The starting design is a 68-residue minibinder that lays two helices against ribosome-binding factor A from the Parcubacteria group.

Target: MSFRIKQINEQLRNDLAMLISEVAPFKDGLITITNVKTSPDLKNAKIYISVIPENHTGSALKVLRKNIKLLTSELRQKVHMKYIPRLSFHMDEKIKYMNEIDDVLRKIEKEDGRDNEENPSQDKKNG

Starting design: DDKEEQIKKLIKIFKKLAKKKSKYKKFAKKIKKSGGNPELYEKLIELIELLGNMLDQVKNQIKKKMKQ

Here is the predicted structure of the unmutated complex.
Amino acid sequence: MSFRIKQINEQLRNDLAMLISEVAPFKDGLITITNVKTSPDLKNAKIYISVIPENHTGSALKVLRKNIKLLTSELRQKVHMKYIPRLSFHMDEKIKYMNEIDDVLRKIEKEDGRDNEENPSQDKKNG
Amino acid sequence: DDKEEQIKKLIKIFKKLAKKKSKYKKFAKKIKKSGGNPELYEKLIELIELLGNMLDQVKNQIKKKMKQ
Repeated sequence: MSFRIKQINEQLRNDLAMLISEVAPFKDGLITITNVKTSPDLKNAKIYISVIPENHTGSALKVLRKNIKLLTSELRQKVHMKYIPRLSFHMDEKIKYMNEIDDVLRKIEKEDGRDNEENPSQDKKNG
Repeated sequence: DDKEEQIKKLIKIFKKLAKKKSKYKKFAKKIKKSGGNPELYEKLIELIELLGNMLDQVKNQIKKKMKQ
């Protein structure tokens, strides 16, 4: 990845996160930008989001896509780049398996519970 | 009042995410030490990075609202 693309990705992530809260507020949750991928020709940028709570992701994407022209216009005024890539919003797929990971971790804790892993059996080591 | 409530909501979200990130970091250390589940380790590392990015953005929004 070029240094120019890295710069663009970081600037878009920071500036869009703030602009979304200001001009496209979402009442059913908090939208965060977890990744930005700008194409090598600098013409397109994929904006990956995560929504809290996760069950409102679909409606959040709707709001962002409905307001994409406004967000692009505000972004152009805020950043000192002459050309802003065309934006598209996508769900960060990693958030989807977080519940599955939580289940796996809970199962591991249950199997380790015989060894008092989360209990005060570690006290003498901290002394 | 609206600002105060919004800040309170953001702090609650921050604490929830931080707790989850801390939990994943603890398990990642255990798994790396044991060497016994590289696929789970990689998924935990990805989720830790994801949670870190979310925490940074929540923190920045709290700071902005506190300055208003």

Binder Leu10, Ile13, Leu17, Met54 and Gln57 cover the target's strands, while binder Tyr24, Phe27 and Leu47 line the target helix carrying Met98, Ile101 and Leu105. All structures and binding effects here, however plausible, are computed rather than measured.

Each variant is made from the template, the best design so far. Mutated residues belong to the binder, and their contact partners to the target.

## Variant 1

Problem: Leu47 touches Lys94, Tyr97, Met98 and Ile101; Leu50 touches Thr34, Lys94 and Ile95. What follows from Leu47 to Trp, Leu50 to Val and, off the interface, Lys26 to Gln?

Solution: Predicted binding is far weaker. Trp47 trades Tyr97 for Ile95 and Val50 keeps only Thr34, suggesting that side-chain size matters here.

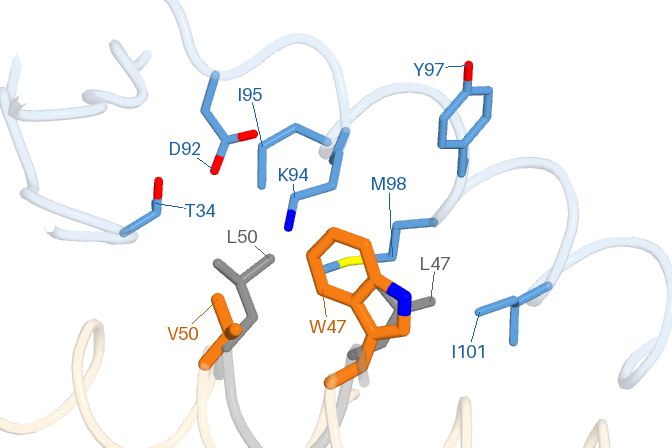
Leu47 to Trp and Leu50 to Val (old gray, new orange), with target residues including Thr34 and Tyr97 in blue. In every panel, a dashed line is a polar contact in that particular model; the text goes by what most predictions agree on, which may be fewer bonds.

## Variant 2

Problem: Phe27 contacts Leu105, Ile108 and Glu109, Leu44 grazes Ile101, Leu51 meets Met98, and Lys64 pairs with Glu22. How do Phe27 to Leu, Leu44 to Val, Leu51 to Glu and Lys64 to Ala fare?

Solution: The variant ranks worse. Ala64 loses the salt bridge, and Glu51 hardly reaches Met98, whose nonpolar surface probably disfavors charge.

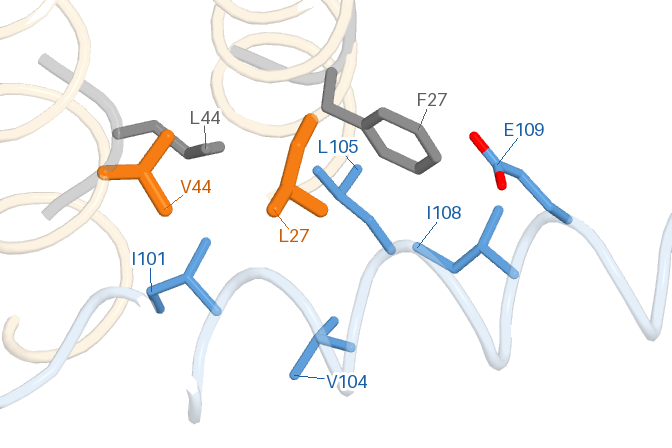
Phe27 to Leu and Leu44 to Val beside target Ile101 and Leu105.

## Variant 3

Problem: Leu17 and Met54 share Ile52, Phe27 meets Leu105, and Lys43 meets Tyr97. What about Leu17 to Ala, Phe27 to Tyr, Lys43 to Glu and Met54 to Tyr?

Solution: Predicted affinity is much lower. Position 17 releases Ile52, and Tyr54 loses target Thr34 and Ser50. Poorer strand coverage may outweigh new hydrogen bonds to Glu109 and Tyr97.

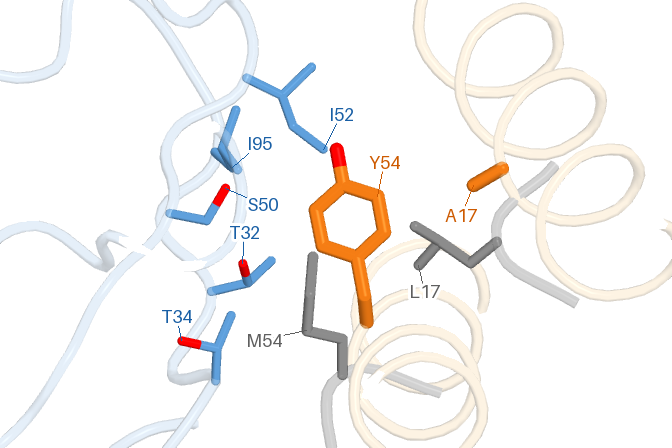
Met54 to Tyr and Leu17 to Ala near target Thr32 and Ile52.

## Variant 4

Problem: Tyr24 hydrogen-bonds to Asp102, Leu47 rests against Met98, and Lys26 has no steady partner. What do Tyr24 to Phe, Lys26 to Ala and Leu47 to Gly do?

Solution: The predicted effect is strongly negative. Phe24 lacks the hydrogen bond, and Gly47 loses the leucine's contacts. Glycine probably leaves a cavity and loosens the helix.

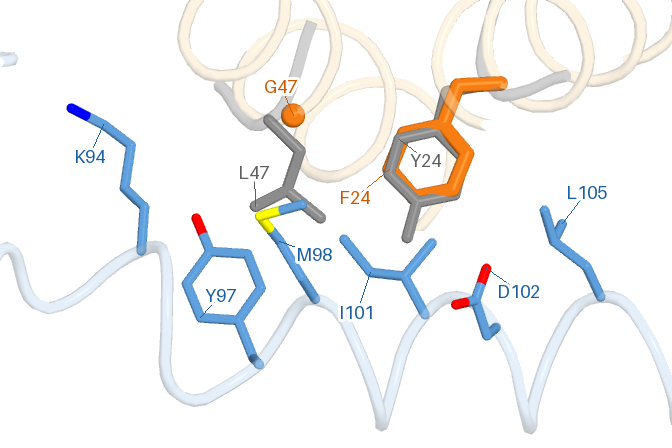
Tyr24 to Phe and Leu47 to Gly around target Met98 and Asp102.

## Variant 5

Problem: Tyr24 and Lys43 flank Ile101, while Leu50 sits against Thr34. Where do Tyr24 to Lys, Lys43 to Asn and Leu50 to Tyr lead?

Solution: This ranks far worse, with no reliable bound arrangement. Tyr50 might be too bulky, but there are no contacts to check.

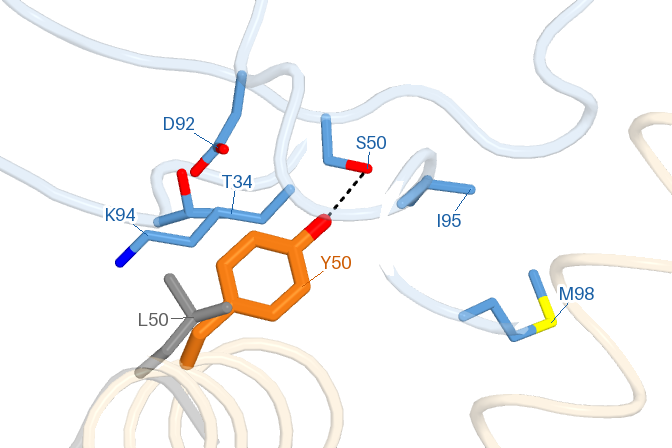
Leu50 to Tyr among target Thr34, Lys94 and Ile95.

## Variant 6

Problem: Leu40 touches Ile101, Leu50 touches Thr34, and Gln57 hydrogen-bonds to the Ile33 backbone. What comes of Leu40 to Tyr, Leu50 to Ile and Gln57 to Leu?

Solution: Binding is predicted to be much weaker, and the binder's placement is uncertain. Leucine cannot make glutamine's hydrogen bond, one possible cause.

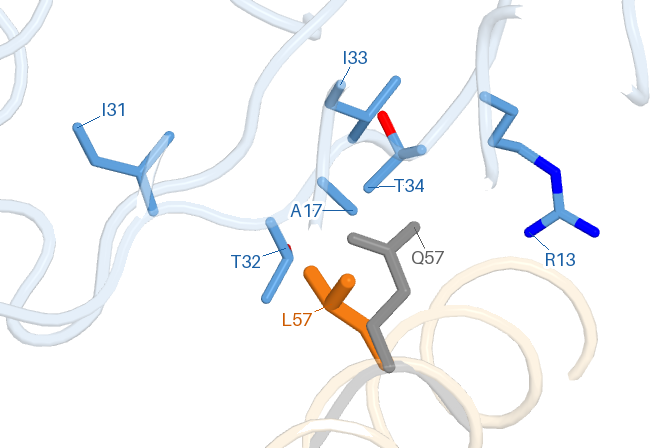
Gln57 to Leu, overlaid on the template's pose, near target Ile33.

## Variant 7

Problem: Leu44 skims Ile101, Leu50 reaches Lys94 and Ile95, and Asn53 hydrogen-bonds to Arg13 and the Thr34 backbone. How do Leu44 to Phe, Leu50 to Val and Asn53 to Gly rank?

Solution: Far worse. Phe44 settles on Ile101, but Val50 retains only Thr34 and Gly53 loses the hydrogen bonds. The smaller residues likely leave this patch underfilled.

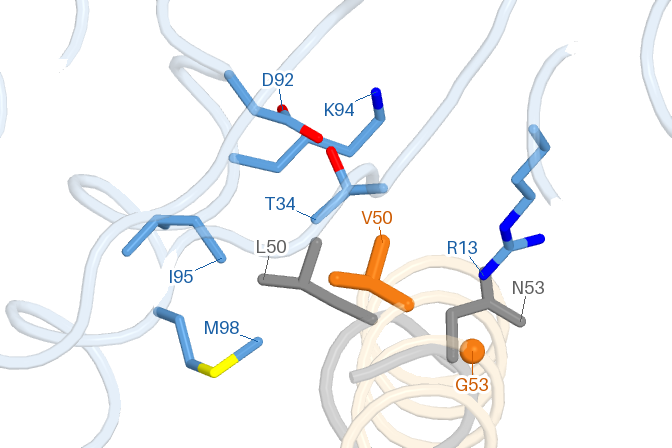
Leu50 to Val and Asn53 to Gly facing target Arg13 and Thr34.

## Variant 8

Problem: Lys20 pairs with Asp102, Leu50 and Asn53 meet Thr34, and Lys63 has no steady partner. What follows from Lys20 to Arg, Leu50 to Ile, Asn53 to Ile and Lys63 to Leu?

Solution: Predicted affinity is higher, and this becomes the template. Arg20 keeps the salt bridge and adds a hydrogen bond to Asn99. Ile50 holds Thr34 and Lys94, while Ile53 lies against Arg13. Arginine's reach and nonpolar packing may offset asparagine's lost hydrogen bonds, though no mutation is isolated.

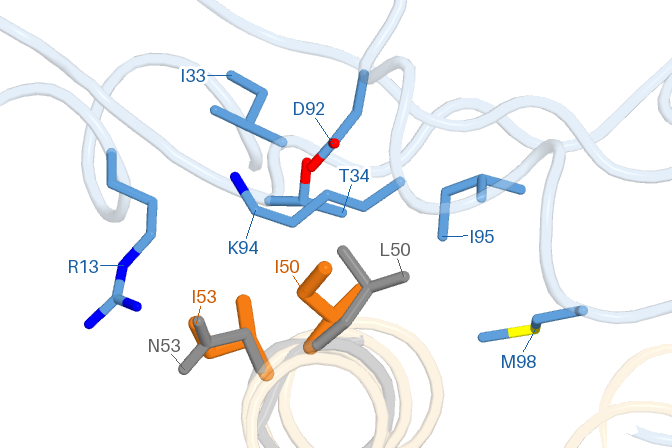
Leu50 to Ile and Asn53 to Ile beside target Arg13, Thr34 and Lys94.

## Variant 9

Problem: Ile13 contacts Leu30, Ile50 contacts Lys94, Leu51 meets Met98, and Gln57 bonds to Ile33. What about Ile13 to Phe, Ile50 to Lys, Leu51 to Tyr and Gln57 to Tyr?

Solution: The variant ranks far worse and cannot be placed reliably. Crowding by the rings, or repulsion between Lys50 and target Lys94, could contribute.

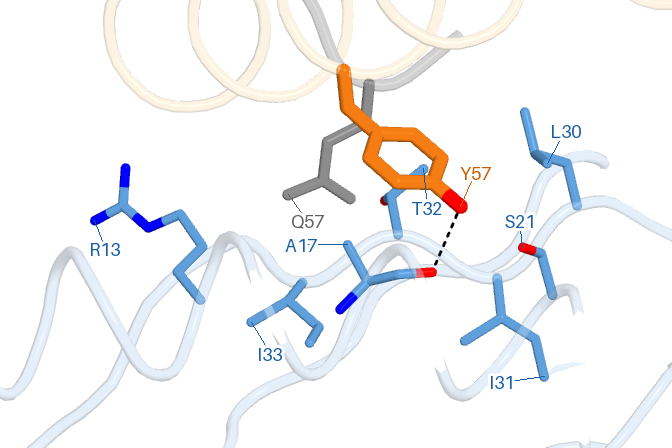
Gln57 to Tyr near target Thr32 and Ile33.

## Variant 10

Problem: Leu17 touches Ile52, Arg20 and Tyr24 engage Asp102, and Leu47 touches Met98. How do Leu17 to Ile, Arg20 to Gln, Tyr24 to Asn and Leu47 to Phe fare?

Solution: Predicted binding is much weaker. The Asp102 links vanish, Phe47 adds Ile95, and binder Leu51 leaves Met98. Lost charge pairing and disturbed packing are both plausible causes.

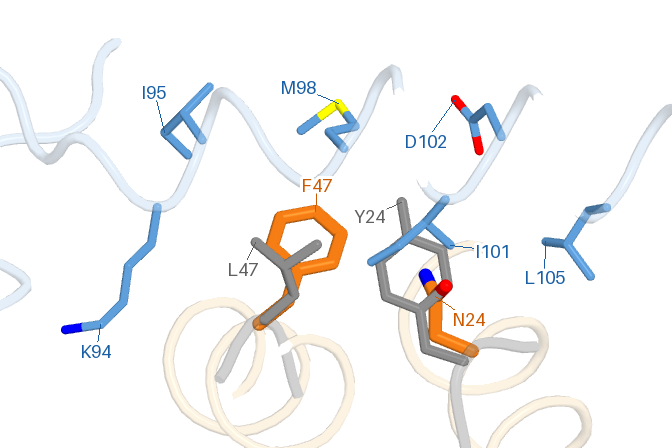
Leu47 to Phe and Tyr24 to Asn around target Met98 and Asp102.

## Variant 11

Problem: Phe27 and Leu44 share Leu105, and Ile53 leans on Arg13. What do Phe27 to Trp, Leu44 to Val and Ile53 to Ala do?

Solution: Their predicted effect is strongly negative. Trp27 keeps the same partners, but Val44 and Ala53 only brush the target, pointing to lost packing.

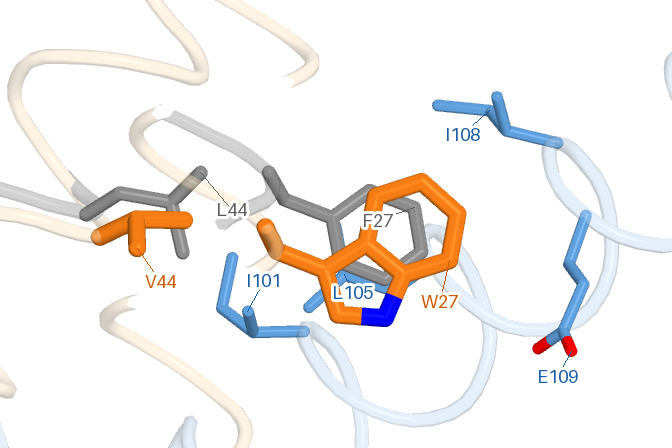
Phe27 to Trp and Leu44 to Val along target Ile101, Leu105 and Ile108.

## Variant 12

Problem: Leu17 covers Ile52, Tyr24 and Lys43 touch Ile101, and Glu46 touches Lys94. Where do Leu17 to Lys, Tyr24 to Arg, Lys43 to Glu and Glu46 to Asp lead?

Solution: Predicted affinity is far lower, and no dependable complex emerges. Burying new charges against nonpolar surfaces may be costly.

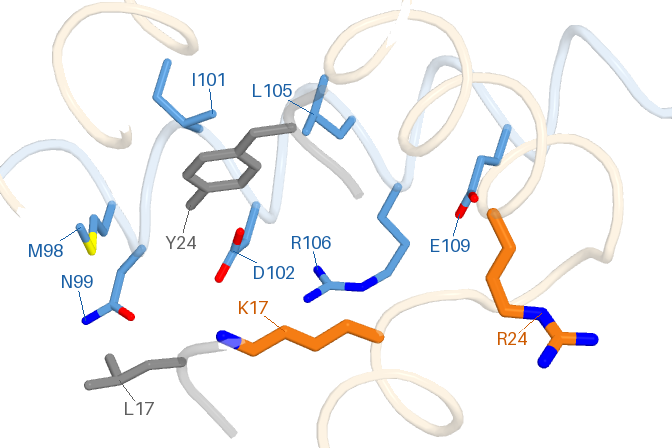
Tyr24 to Arg and Leu17 to Lys, overlaid on the template's pose, with target Met98 and Asp102.

## Variant 13

Problem: Leu44 meets Leu105, Glu46 and Ile50 meet Lys94, and Gln57 bonds to Ile33. What comes of Leu44 to Arg, Glu46 to Arg, Ile50 to Ser and Gln57 to Met?

Solution: The design ranks far worse, its docking unresolved. Serine's small size and methionine's lack of an amide are possible reasons.

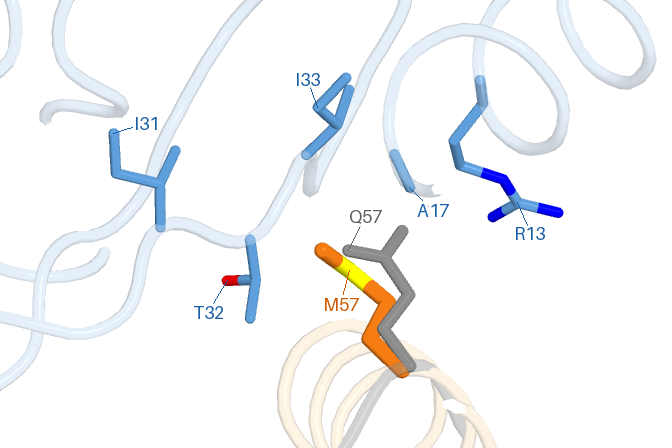
Gln57 to Met, superposed on the template's pose, near target Thr32 and Ile33.

## Variant 14

Problem: Lys23 and Tyr24 engage Asp102, and Leu51 touches Met98. How do Lys23 to Arg, Tyr24 to Gln and Leu51 to Phe rank?

Solution: About the same, so the template stays. Gln24 still hydrogen-bonds to Asp102, and Phe51 keeps Met98. Arg23 reaches Leu105 and pairs with Glu109, perhaps compensating for the missing tyrosine ring despite nearby target Arg106.

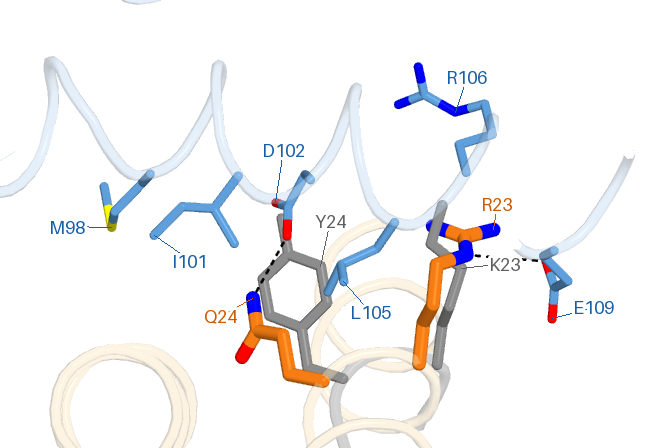
Tyr24 to Gln and Lys23 to Arg facing target Asp102, Arg106 and Glu109.

## Variant 15

Problem: Leu17 touches Ile52, Leu40 touches Val104, and Arg20 and Lys64 pair with Asp102 and Glu22 respectively. What about Leu17 to Phe, Arg20 to Asn, Leu40 to Trp and Lys64 to Asn?

Solution: Predicted binding is weaker. Phe17 keeps Ile52 and Trp40 adds Ile101, apparently too little to replace the lost salt bridges.

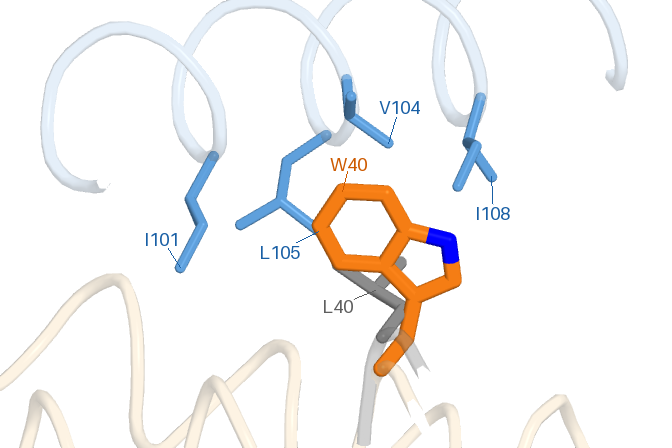
Leu40 to Trp beside target Ile101 and Val104.

## Variant 16

Problem: Lys12 has no steady partner, Phe27 spans Leu105, Ile108 and Glu109, and Lys64 meets Met18 and Glu22. What follows from Lys12 to Glu, Phe27 to Leu and Lys64 to Arg?

Solution: The predicted effect is positive, making this the template. Leu27 keeps only Leu105, while Arg64 retains lysine's partners and hydrogen-bonds to Ser21. That bond may help, but the credit cannot be divided.

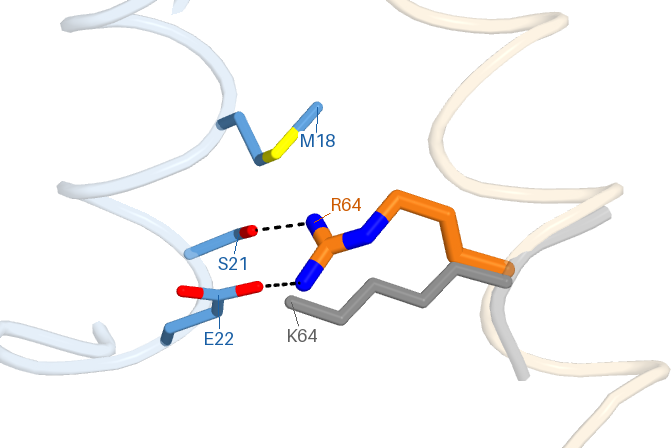
Lys64 to Arg with target Met18, Ser21 and Glu22.

## Variant 17

Problem: Tyr24 hydrogen-bonds to Asp102 and the Met98 backbone, Lys43 touches Tyr97, Leu44 touches Ile101, and Gln61 grazes Ser21. How do Tyr24 to Trp, Lys43 to Ala, Leu44 to Val and Gln61 to Leu fare?

Solution: Predicted affinity is lower. Leu61 gains Met18, but Ala43 leaves Tyr97, and the bonds to Met98 and Ser21 disappear. The contacts single out no cause.

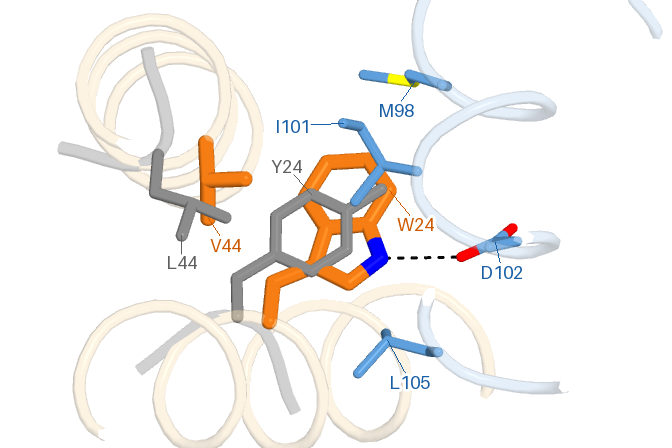
Tyr24 to Trp and Leu44 to Val around target Met98 and Ile101.

## Variant 18

Problem: Lys23 pairs with Glu109, Leu40 skims Tyr97, Ile53 meets Arg13, and Arg64 engages Ser21 and Glu22. What do Lys23 to Arg, Leu40 to Val, Ile53 to Phe and Arg64 to Asn do?

Solution: Predicted binding is essentially unchanged, and the template stays. Arg23 and Phe53 preserve their positions' contacts, while Val40 and Asn64 hold none, suggesting that Arg64 is dispensable here.

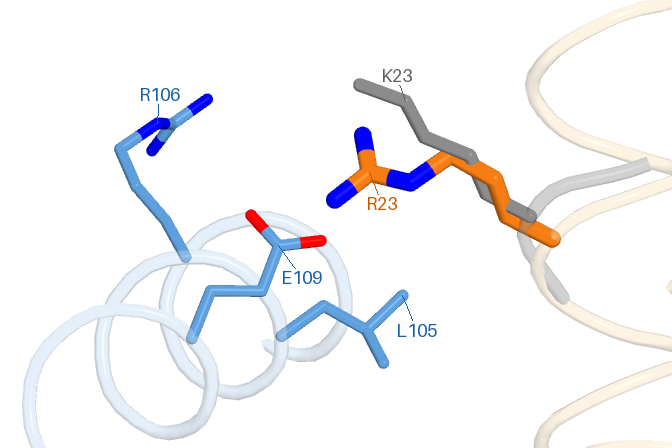
Lys23 to Arg beside target Leu105 and Glu109.

## Variant 19

Problem: Tyr24 hydrogen-bonds to Met98 and Asp102, Lys25 lies off the interface, and Lys43 touches Tyr97. Where do Tyr24 to Phe, Lys25 to Glu and Lys43 to Ala lead?

Solution: The variant ranks about level and is not adopted. Phe24 keeps the ring's packing and Ala43 still meets Tyr97, so the tyrosine hydroxyl seems to add little.

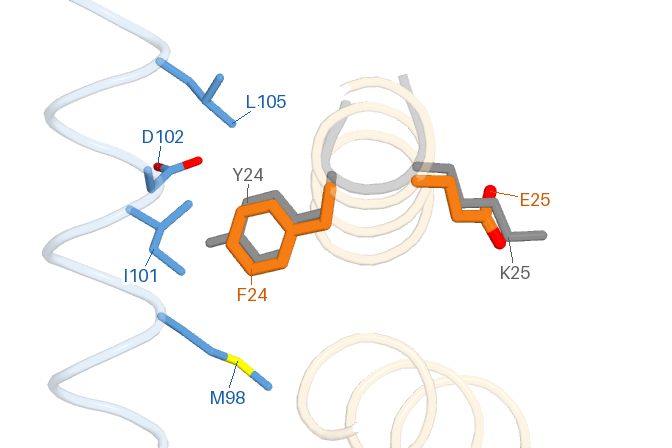
Tyr24 to Phe and Lys25 to Glu, with target Met98 and Asp102.

## What the target wants

The best design is variant 16, which inherits the mutations of variant 8 and ranks far better than the start, with a confidently predicted interface.

Final design: DDKEEQIKKLIEIFKKLAKRKSKYKKLAKKIKKSGGNPELYEKLIELIEILGIMLDQVKNQILRKMKQ

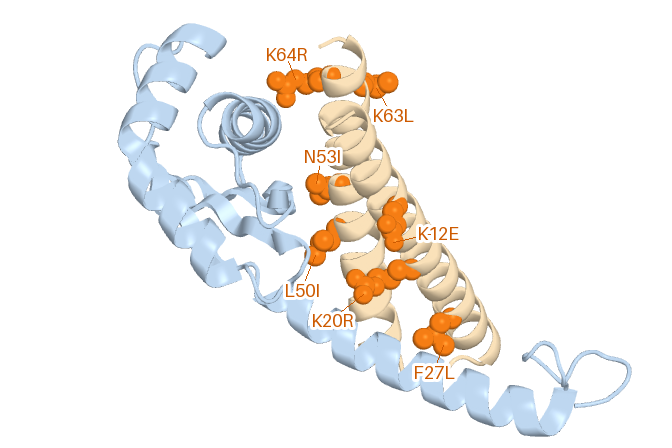
The final complex, with the target pale blue, the binder pale orange and mutated side chains as orange spheres.

The predictions favor a core of medium-sized nonpolar side chains: binder Leu47, Ile50 and Leu51 around target Met98, and binder Leu10, Ile13 and Leu17 over target Leu30 and Ile52. Around it, they favor Gln57 bonding to the target's Ile33 backbone, Arg20 pairing with target Asp102, and isoleucine or phenylalanine at 53 against target Arg13. Binder positions 24, 27, 43 and 64 accept some substitutions.

They disfavor glycine or aromatics at 47, small or charged residues at 50, tiny ones at 53, and replacing binder Leu17, Leu44 or Gln57. Because the mutations always come in groups, each preference remains an inference.